# Nanobody substitutions at the interface with 3-hydroxyacyl-ACP dehydratase

The target is 3-hydroxyacyl-ACP dehydratase from Burkholderiales.

Target sequence: MHRVELTIRADHPAFAGHFPGDPLLPGVSLLAEVLEAVLDDAVMAAAVGESPRIGAVKFLAPVRPGARLAITLEPGPRGLRFEVREGERVAATGQFEAPAR

Starting nanobody, numbered sequentially: QVQLQESGGGLVQPGGSLRLSCAASGFTVYNYSVSWVRQAPGEGREWVSSILKGTLFPYYADSVKGRFTIARDNVKNTLYLLMDSLKSDDTAVYYCARRDRKKQSYSWGQGTQVTVSS

Structure prediction before any mutation:
Amino acid sequence: MHRVELTIRADHPAFAGHFPGDPLLPGVSLLAEVLEAVLDDAVMAAAVGESPRIGAVKFLAPVRPGARLAITLEPGPRGLRFEVREGERVAATGQFEAPAR
Amino acid sequence: QVQLQESGGGLVQPGGSLRLSCAASGFTVYNYSVSWVRQAPGEGREWVSSILKGTLFPYYADSVKGRFTIARDNVKNTLYLLMDSLKSDDTAVYYCARRDRKKQSYSWGQGTQVTVSS
Repeated sequence: MHRVELTIRADHPAFAGHFPGDPLLPGVSLLAEVLEAVLDDAVMAAAVGESPRIGAVKFLAPVRPGARLAITLEPGPRGLRFEVREGERVAATGQFEAPAR
Repeated sequence: QVQLQESGGGLVQPGGSLRLSCAASGFTVYNYSVSWVRQAPGEGREWVSSILKGTLFPYYADSVKGRFTIARDNVKNTLYLLMDSLKSDDTAVYYCARRDRKKQSYSWGQGTQVTVSS
């Protein structure tokens, strides 16, 4: 199990226009943050490969500017399971699949 | 020294197509998450699309999904935005941006104007 902490800065480009007066990180941008954390670790990066495929994903709570996130990563037989928390609240869960063979 | 230079903007009719380029120097595009962001006259910035460092994983804002394609040419060290089925709402200055996750910062180009009008 590998854990990464990160802060979603208010100047993150994906907040622009999403939404005026109520900035929210798009779900795909949150996935990209998780994947970037994966790629910063050689062992985790090997589990997803160069063309990562997204398995089942659930977005459970909004992520807003300034959010402090804890990402946990767990390798498995067909890829990499992840969980994103803000404090005790789970914001997202899902899995990246390794490429076939 | 990190530099990003956009080009390829212009005037196009609705339904038309354009390809924007972002030539990068001072860093290898493949090694950084890179994005397109646009700003219409009198509006705030709007994120358009990104491609994740070290991968073939592109992702898009809902407003452009299915019409725009982000691509990276590692030989030319250049990021592209292929825009099809253009609408007047796509009129904006388009910027490319590079994320430096370690420094928690972004580097921006000077932008290229896209105008969609009949």

All structures are computer models, and the effects on binding are predicted from them rather than measured.

## 1. Gln104→Met + Tyr106→Ala

Predicted affinity falls with Gln104→Met + Tyr106→Ala in CDR3. In the starting design, Gln104 lies against target Arg9 and hydrogen-bonds to it through the backbone, while Tyr106 covers target Asp11, His12 and Pro13. The mutant cannot be placed reliably, so a loosened hold on this loop is only an inference.

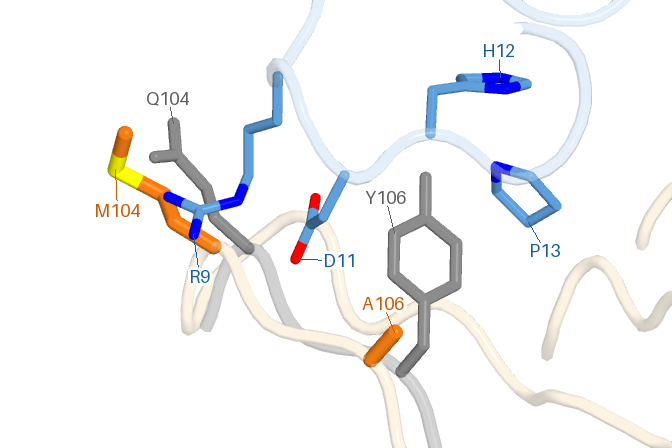
Gln104→Met + Tyr106→Ala near target Arg9, Asp11, His12 and Pro13, with old side chains gray, new ones orange and target residues blue. Only one of the repeated predictions is pictured each time, with dashes for its possible hydrogen bonds; the text follows the consensus of the predictions, so the two can differ.

## 2. Tyr59→Val + Tyr106→Arg

Tyr59→Val + Tyr106→Arg is expected to reduce affinity sharply. The pair removes aromatic rings from two target patches, Val28 and Ala32 beside CDR2 and the Pro13 loop beside CDR3. The new contacts are uncertain, and either substitution could be responsible.

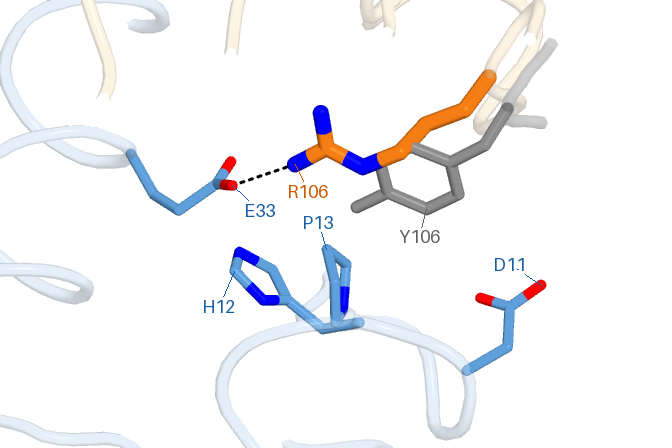
Tyr106→Arg beside target Asp11, His12, Pro13 and Glu33.

## 3. Lys53→Asn + Arg101→Phe

Lys53→Asn + Arg101→Phe leaves predicted affinity about the same. Both original residues form salt bridges with target Asp40. Asn53 only grazes the target, whereas Phe101 spreads across its Val4, Leu6, Glu36, Ala37 and Asp40, possibly offsetting the lost charge pairs. The starting design is retained.

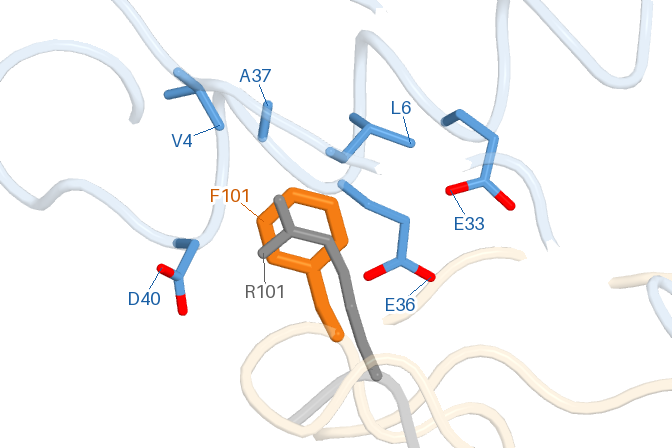
Arg101→Phe among target Val4, Leu6, Glu36, Ala37 and Asp40.

## 4. Phe57→Tyr

With Phe57→Tyr in CDR2, predicted affinity falls. Phe57 rests on the nonpolar target residues Leu35 and Ile54. Burying a hydroxyl may be costly in this design, but there is no dependable model of the mutant complex to confirm it.

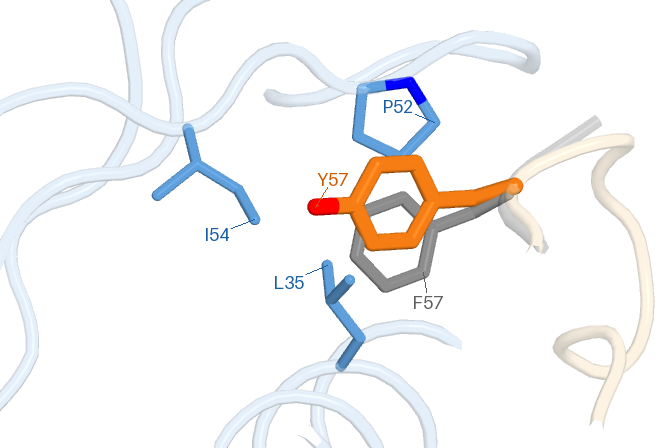
Phe57→Tyr overlaid on the earlier design's pose, with target Leu35, Pro52 and Ile54.

## 5. Tyr106→Trp

Predicted affinity falls steeply with Tyr106→Trp. The larger indole may not fit where tyrosine meets target Asp11, His12 and Pro13, although its placement is unresolved. An aromatic ring alone appears insufficient here.

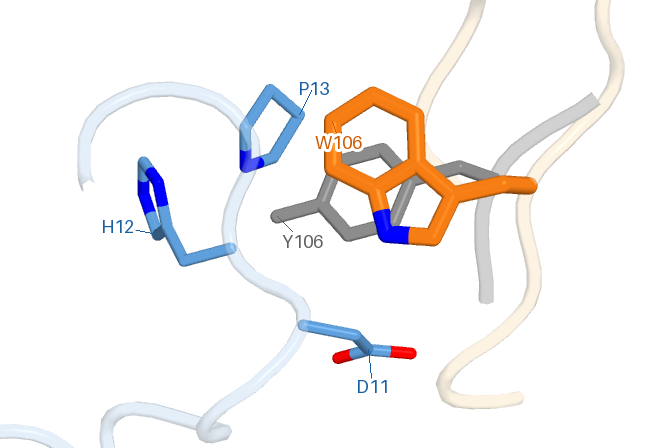
Tyr106→Trp overlaid on the earlier design's pose, with target Asp11, His12 and Pro13.

## 6. Leu56→Thr + Arg101→Tyr

Leu56→Thr + Arg101→Tyr is expected to enhance affinity. Thr56 in CDR2 keeps the backbone hydrogen bond to target Glu50 and adds a hydrogen bond to target Ser51, a natural partner for a small hydroxyl side chain. In CDR3, Tyr101 gives up the salt bridge to target Asp40 but lies along the helix at Glu36, Ala37 and Asp40. Either may supply the gain, and both enter the best design so far.

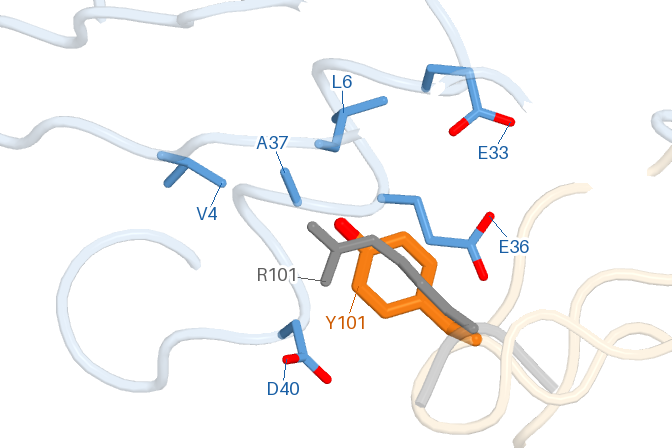
Arg101→Tyr beside target Glu33, Glu36, Ala37 and Asp40.

## 7. Arg99→Tyr

Arg99→Tyr is expected to reduce affinity greatly. Arg99 in CDR3 forms salt bridges with target Glu33 and Glu36, which tyrosine scarcely reaches. This acidic part of the helix probably needs a positively charged partner.

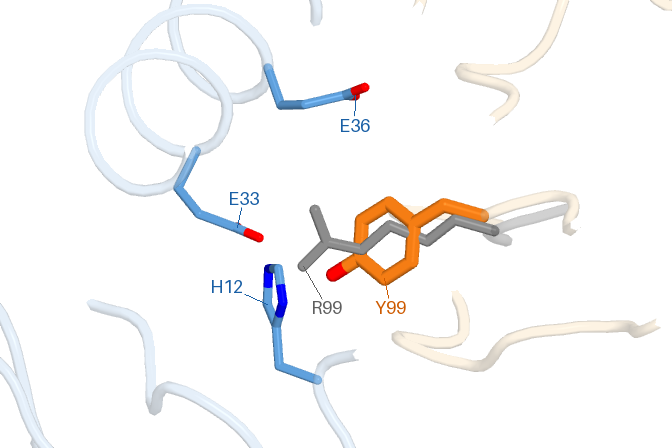
Arg99→Tyr with target His12, Glu33 and Glu36.

## 8. Tyr101→Pro

A large fall in predicted affinity follows Tyr101→Pro. Proline lacks the broad ring that covers target Glu36, Ala37 and Asp40, and it may also distort CDR3. Both explanations are tentative because the mutant's binding geometry is uncertain.

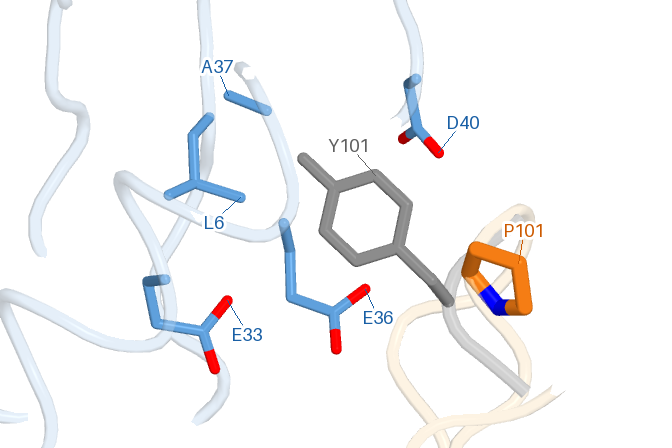
Tyr101→Pro near target Leu6, Glu36, Ala37 and Asp40.

## 9. Thr56→Arg + Tyr106→Val

Predicted affinity falls for Thr56→Arg + Tyr106→Val. Arg56 gains a salt bridge with target Glu50 but loses the hydrogen bonds to that residue's backbone and to Ser51. Val106 touches target Asp11 and Pro13, where Tyr106 in this background contacts only Pro13. The lost hydrogen bonds may outweigh the new contacts, though the smaller side chain at binder position 106 could also contribute.

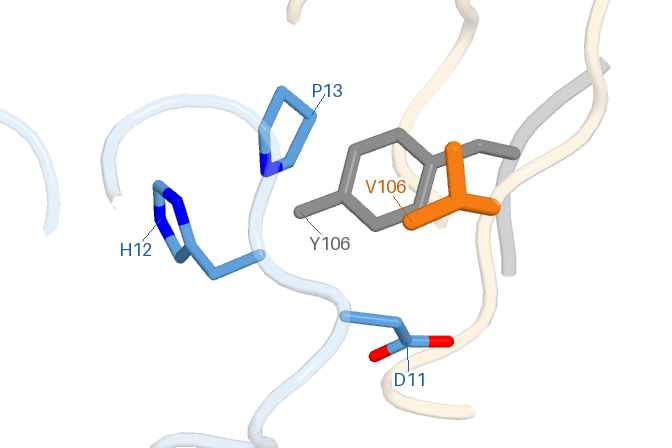
Tyr106→Val beside target Asp11, His12 and Pro13.

## 10. Lys53→Arg

With Lys53→Arg, predicted affinity rises. This CDR2 position stays against target Glu36 and Leu39, but its salt bridge moves from Asp40 to Glu36, and it adds a hydrogen bond to the Glu36 backbone. Arginine's branched tip plausibly helps by engaging side chain and backbone together. The mutant becomes the best design so far.

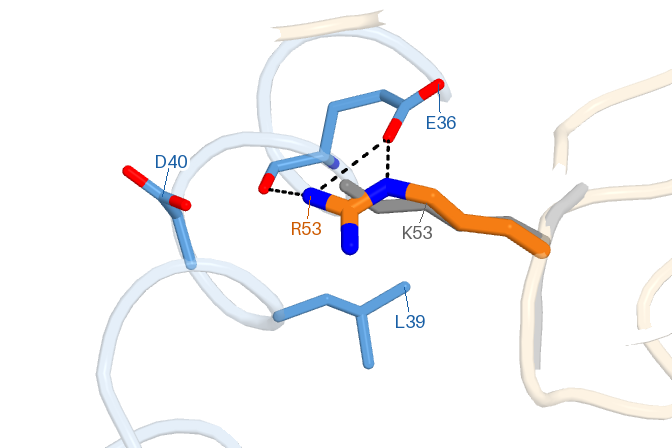
Lys53→Arg with target Glu36, Leu39 and Asp40.

## 11. Phe57→Tyr + Pro58→Ile

Phe57→Tyr + Pro58→Ile is expected to enhance affinity, and both substitutions are carried forward. Tyr57 keeps target Leu35 and Ile54 and also reaches Pro52, while binder Tyr30 loses its hydrogen bond to target Glu50. Neither Pro58 nor Ile58 contacts the target consistently. Since Phe57→Tyr alone was unfavorable in mutant 4, context seems to matter: replacing proline may let the ring settle differently, or the intervening substitutions may help.

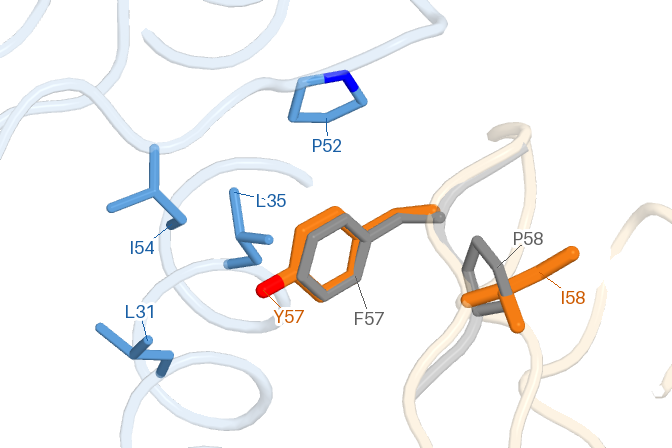
Phe57→Tyr + Pro58→Ile near target Leu31, Leu35, Pro52 and Ile54.

## 12. Val29→Ile

Predicted affinity is essentially unchanged by Val29→Ile, which is not kept. Neither side chain at this CDR1 position makes lasting contact with the target, consistent with the neutral result.

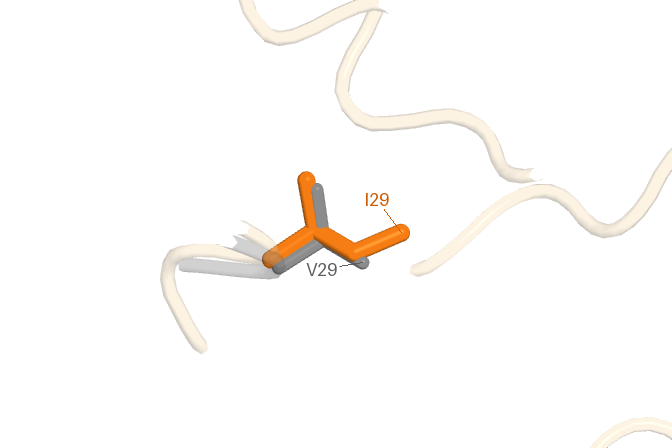
Val29→Ile, with no target residue close enough to be drawn.

## 13. Thr56→Asp

Thr56→Asp makes little difference to predicted affinity. Aspartate preserves the hydrogen bonds to the target's Glu50 backbone and Ser51, which may explain the tolerance. It also leans on Ser51, while binder Tyr57 loses contact with target Ile54. Thr56 is retained.

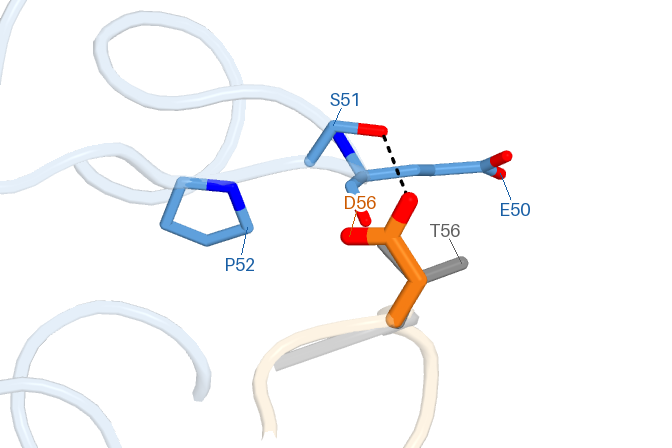
Thr56→Asp beside target Glu50, Ser51 and Pro52.

## 14. Thr56→Val + Tyr57→Phe

Thr56→Val + Tyr57→Phe is expected to reduce affinity. Val56 keeps the backbone bond to target Glu50 and touches Ser51, but has no hydroxyl to hydrogen-bond with it. Phe57 stays on target Leu35 and Ile54 but loses Pro52. Either loss along this target loop could account for the decline.

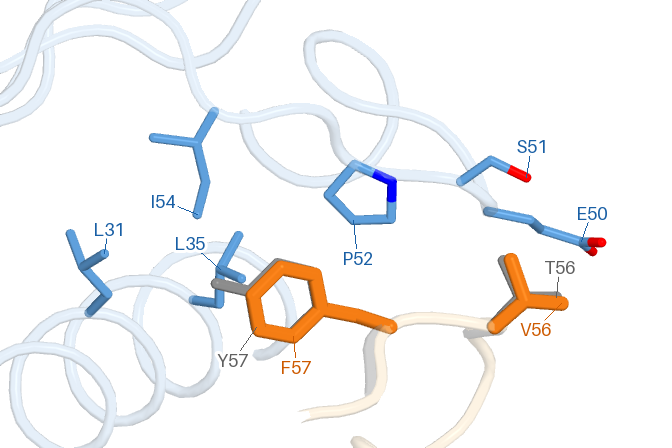
Thr56→Val + Tyr57→Phe with target Leu35, Glu50, Ser51, Pro52 and Ile54.

## 15. Tyr59→Phe

Predicted affinity falls sharply with Tyr59→Phe. The ring keeps target Val28 and Ala32 and adds Leu31 and Leu35, but binder Arg99 loses its salt bridge to target Glu36. Removing the hydroxyl may shift the interface enough to strain that pairing, at a cost the extra nonpolar contact does not repay.

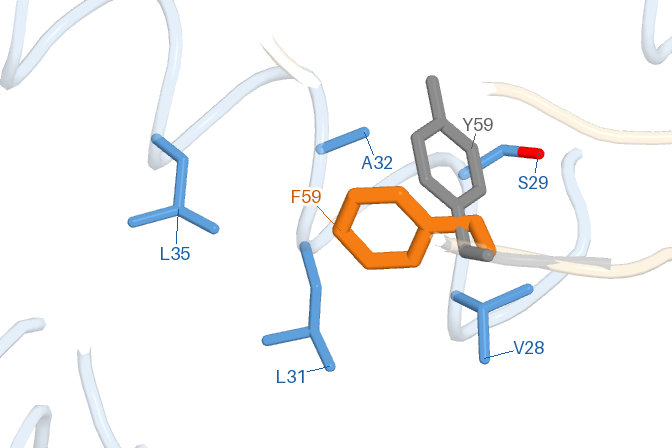
Tyr59→Phe among target Val28, Ser29, Leu31, Ala32 and Leu35.

## 16. Gly54→Glu + Tyr106→Leu

Gly54→Glu + Tyr106→Leu is expected to reduce affinity severely. Binder position 54 still only brushes target Glu50, and position 106 still meets target Pro13. Elsewhere, Tyr57 loses target Pro52, while binder Trp47 and Tyr59 gain contacts. These shifts do not readily explain so large an effect. Charge repulsion, lost glycine flexibility and the missing ring are all possible causes.

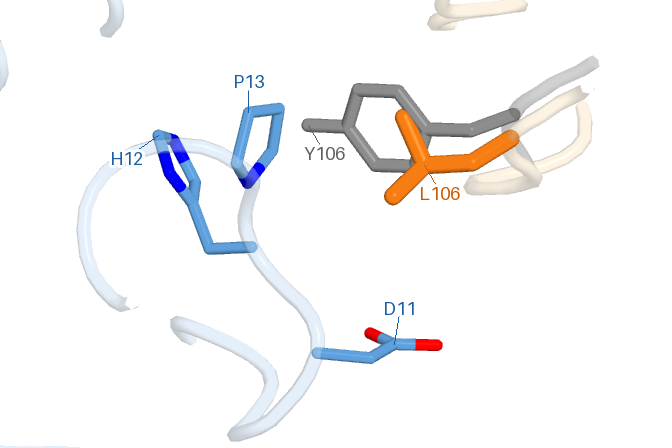
Tyr106→Leu near target Asp11, His12 and Pro13.

## 17. Ser33→Arg

Ser33→Arg in CDR1 brings a steep fall in predicted affinity. Serine's hydrogen bond to target Glu36 gives way to salt bridges with target Glu33 and Glu36. These look favorable, but binder Arg99 already pairs with both glutamates, so another bulky cation may crowd the site.

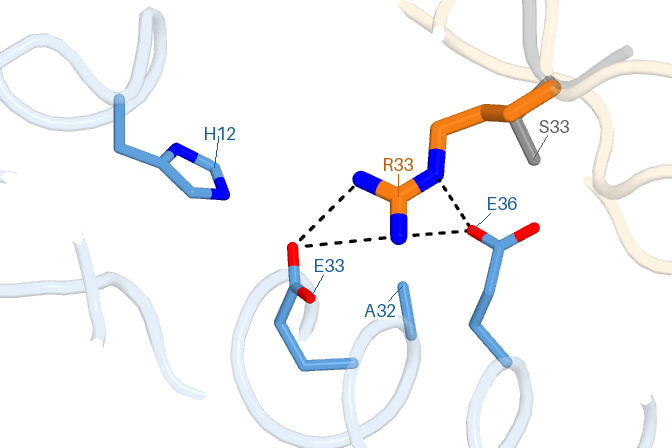
Ser33→Arg with target His12, Ala32, Glu33 and Glu36.

## What the predictions favor

Mutant 11 is the best design overall, with predicted affinity far above that of the start. It carries Lys53→Arg + Leu56→Thr + Phe57→Tyr + Pro58→Ile + Arg101→Tyr.

Final sequence: QVQLQESGGGLVQPGGSLRLSCAASGFTVYNYSVSWVRQAPGEGREWVSSILRGTTYIYYADSVKGRFTIARDNVKNTLYLLMDSLKSDDTAVYYCARRDYKKQSYSWGQGTQVTVSS

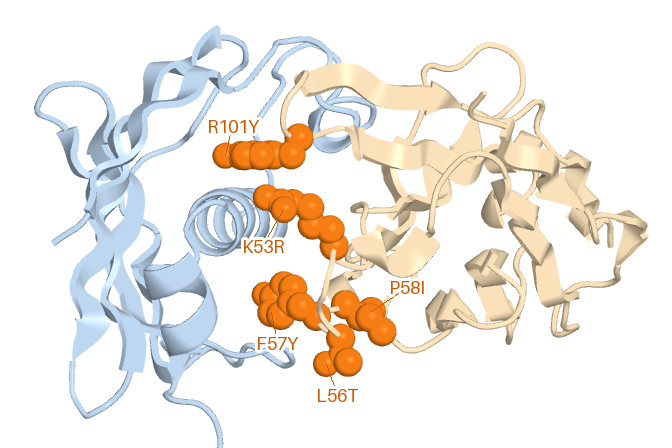
The final complex, with the target pale blue, the binder pale orange and side chains that differ from the start as orange spheres.

Along the acidic face of the target helix (Glu33, Glu36 and Asp40), the predictions favor binder arginines at 53 and 99, a small polar serine at 33 and a broad side chain such as tyrosine at 101. The neighboring nonpolar surface is covered by binder Tyr57 and Tyr59, along with the unvaried Trp47, Leu52 and Thr55. Tyr57 is supported only in designs that also carry Ile58.

At the target's loops, binder position 56 does best with a short polar side chain, threonine or aspartate, that hydrogen-bonds to target Ser51 while keeping the backbone bond to Glu50. Tyr106 is preferred against target Pro13: every mutant replacing it has lower predicted affinity, although only tryptophan is tested alone.

The predictions argue against losing the charge at binder position 99 or the hydroxyl at 59, and against proline at 101 or arginine at 33. Extra contacts offer no assured gain when they disturb or compete with existing polar interactions.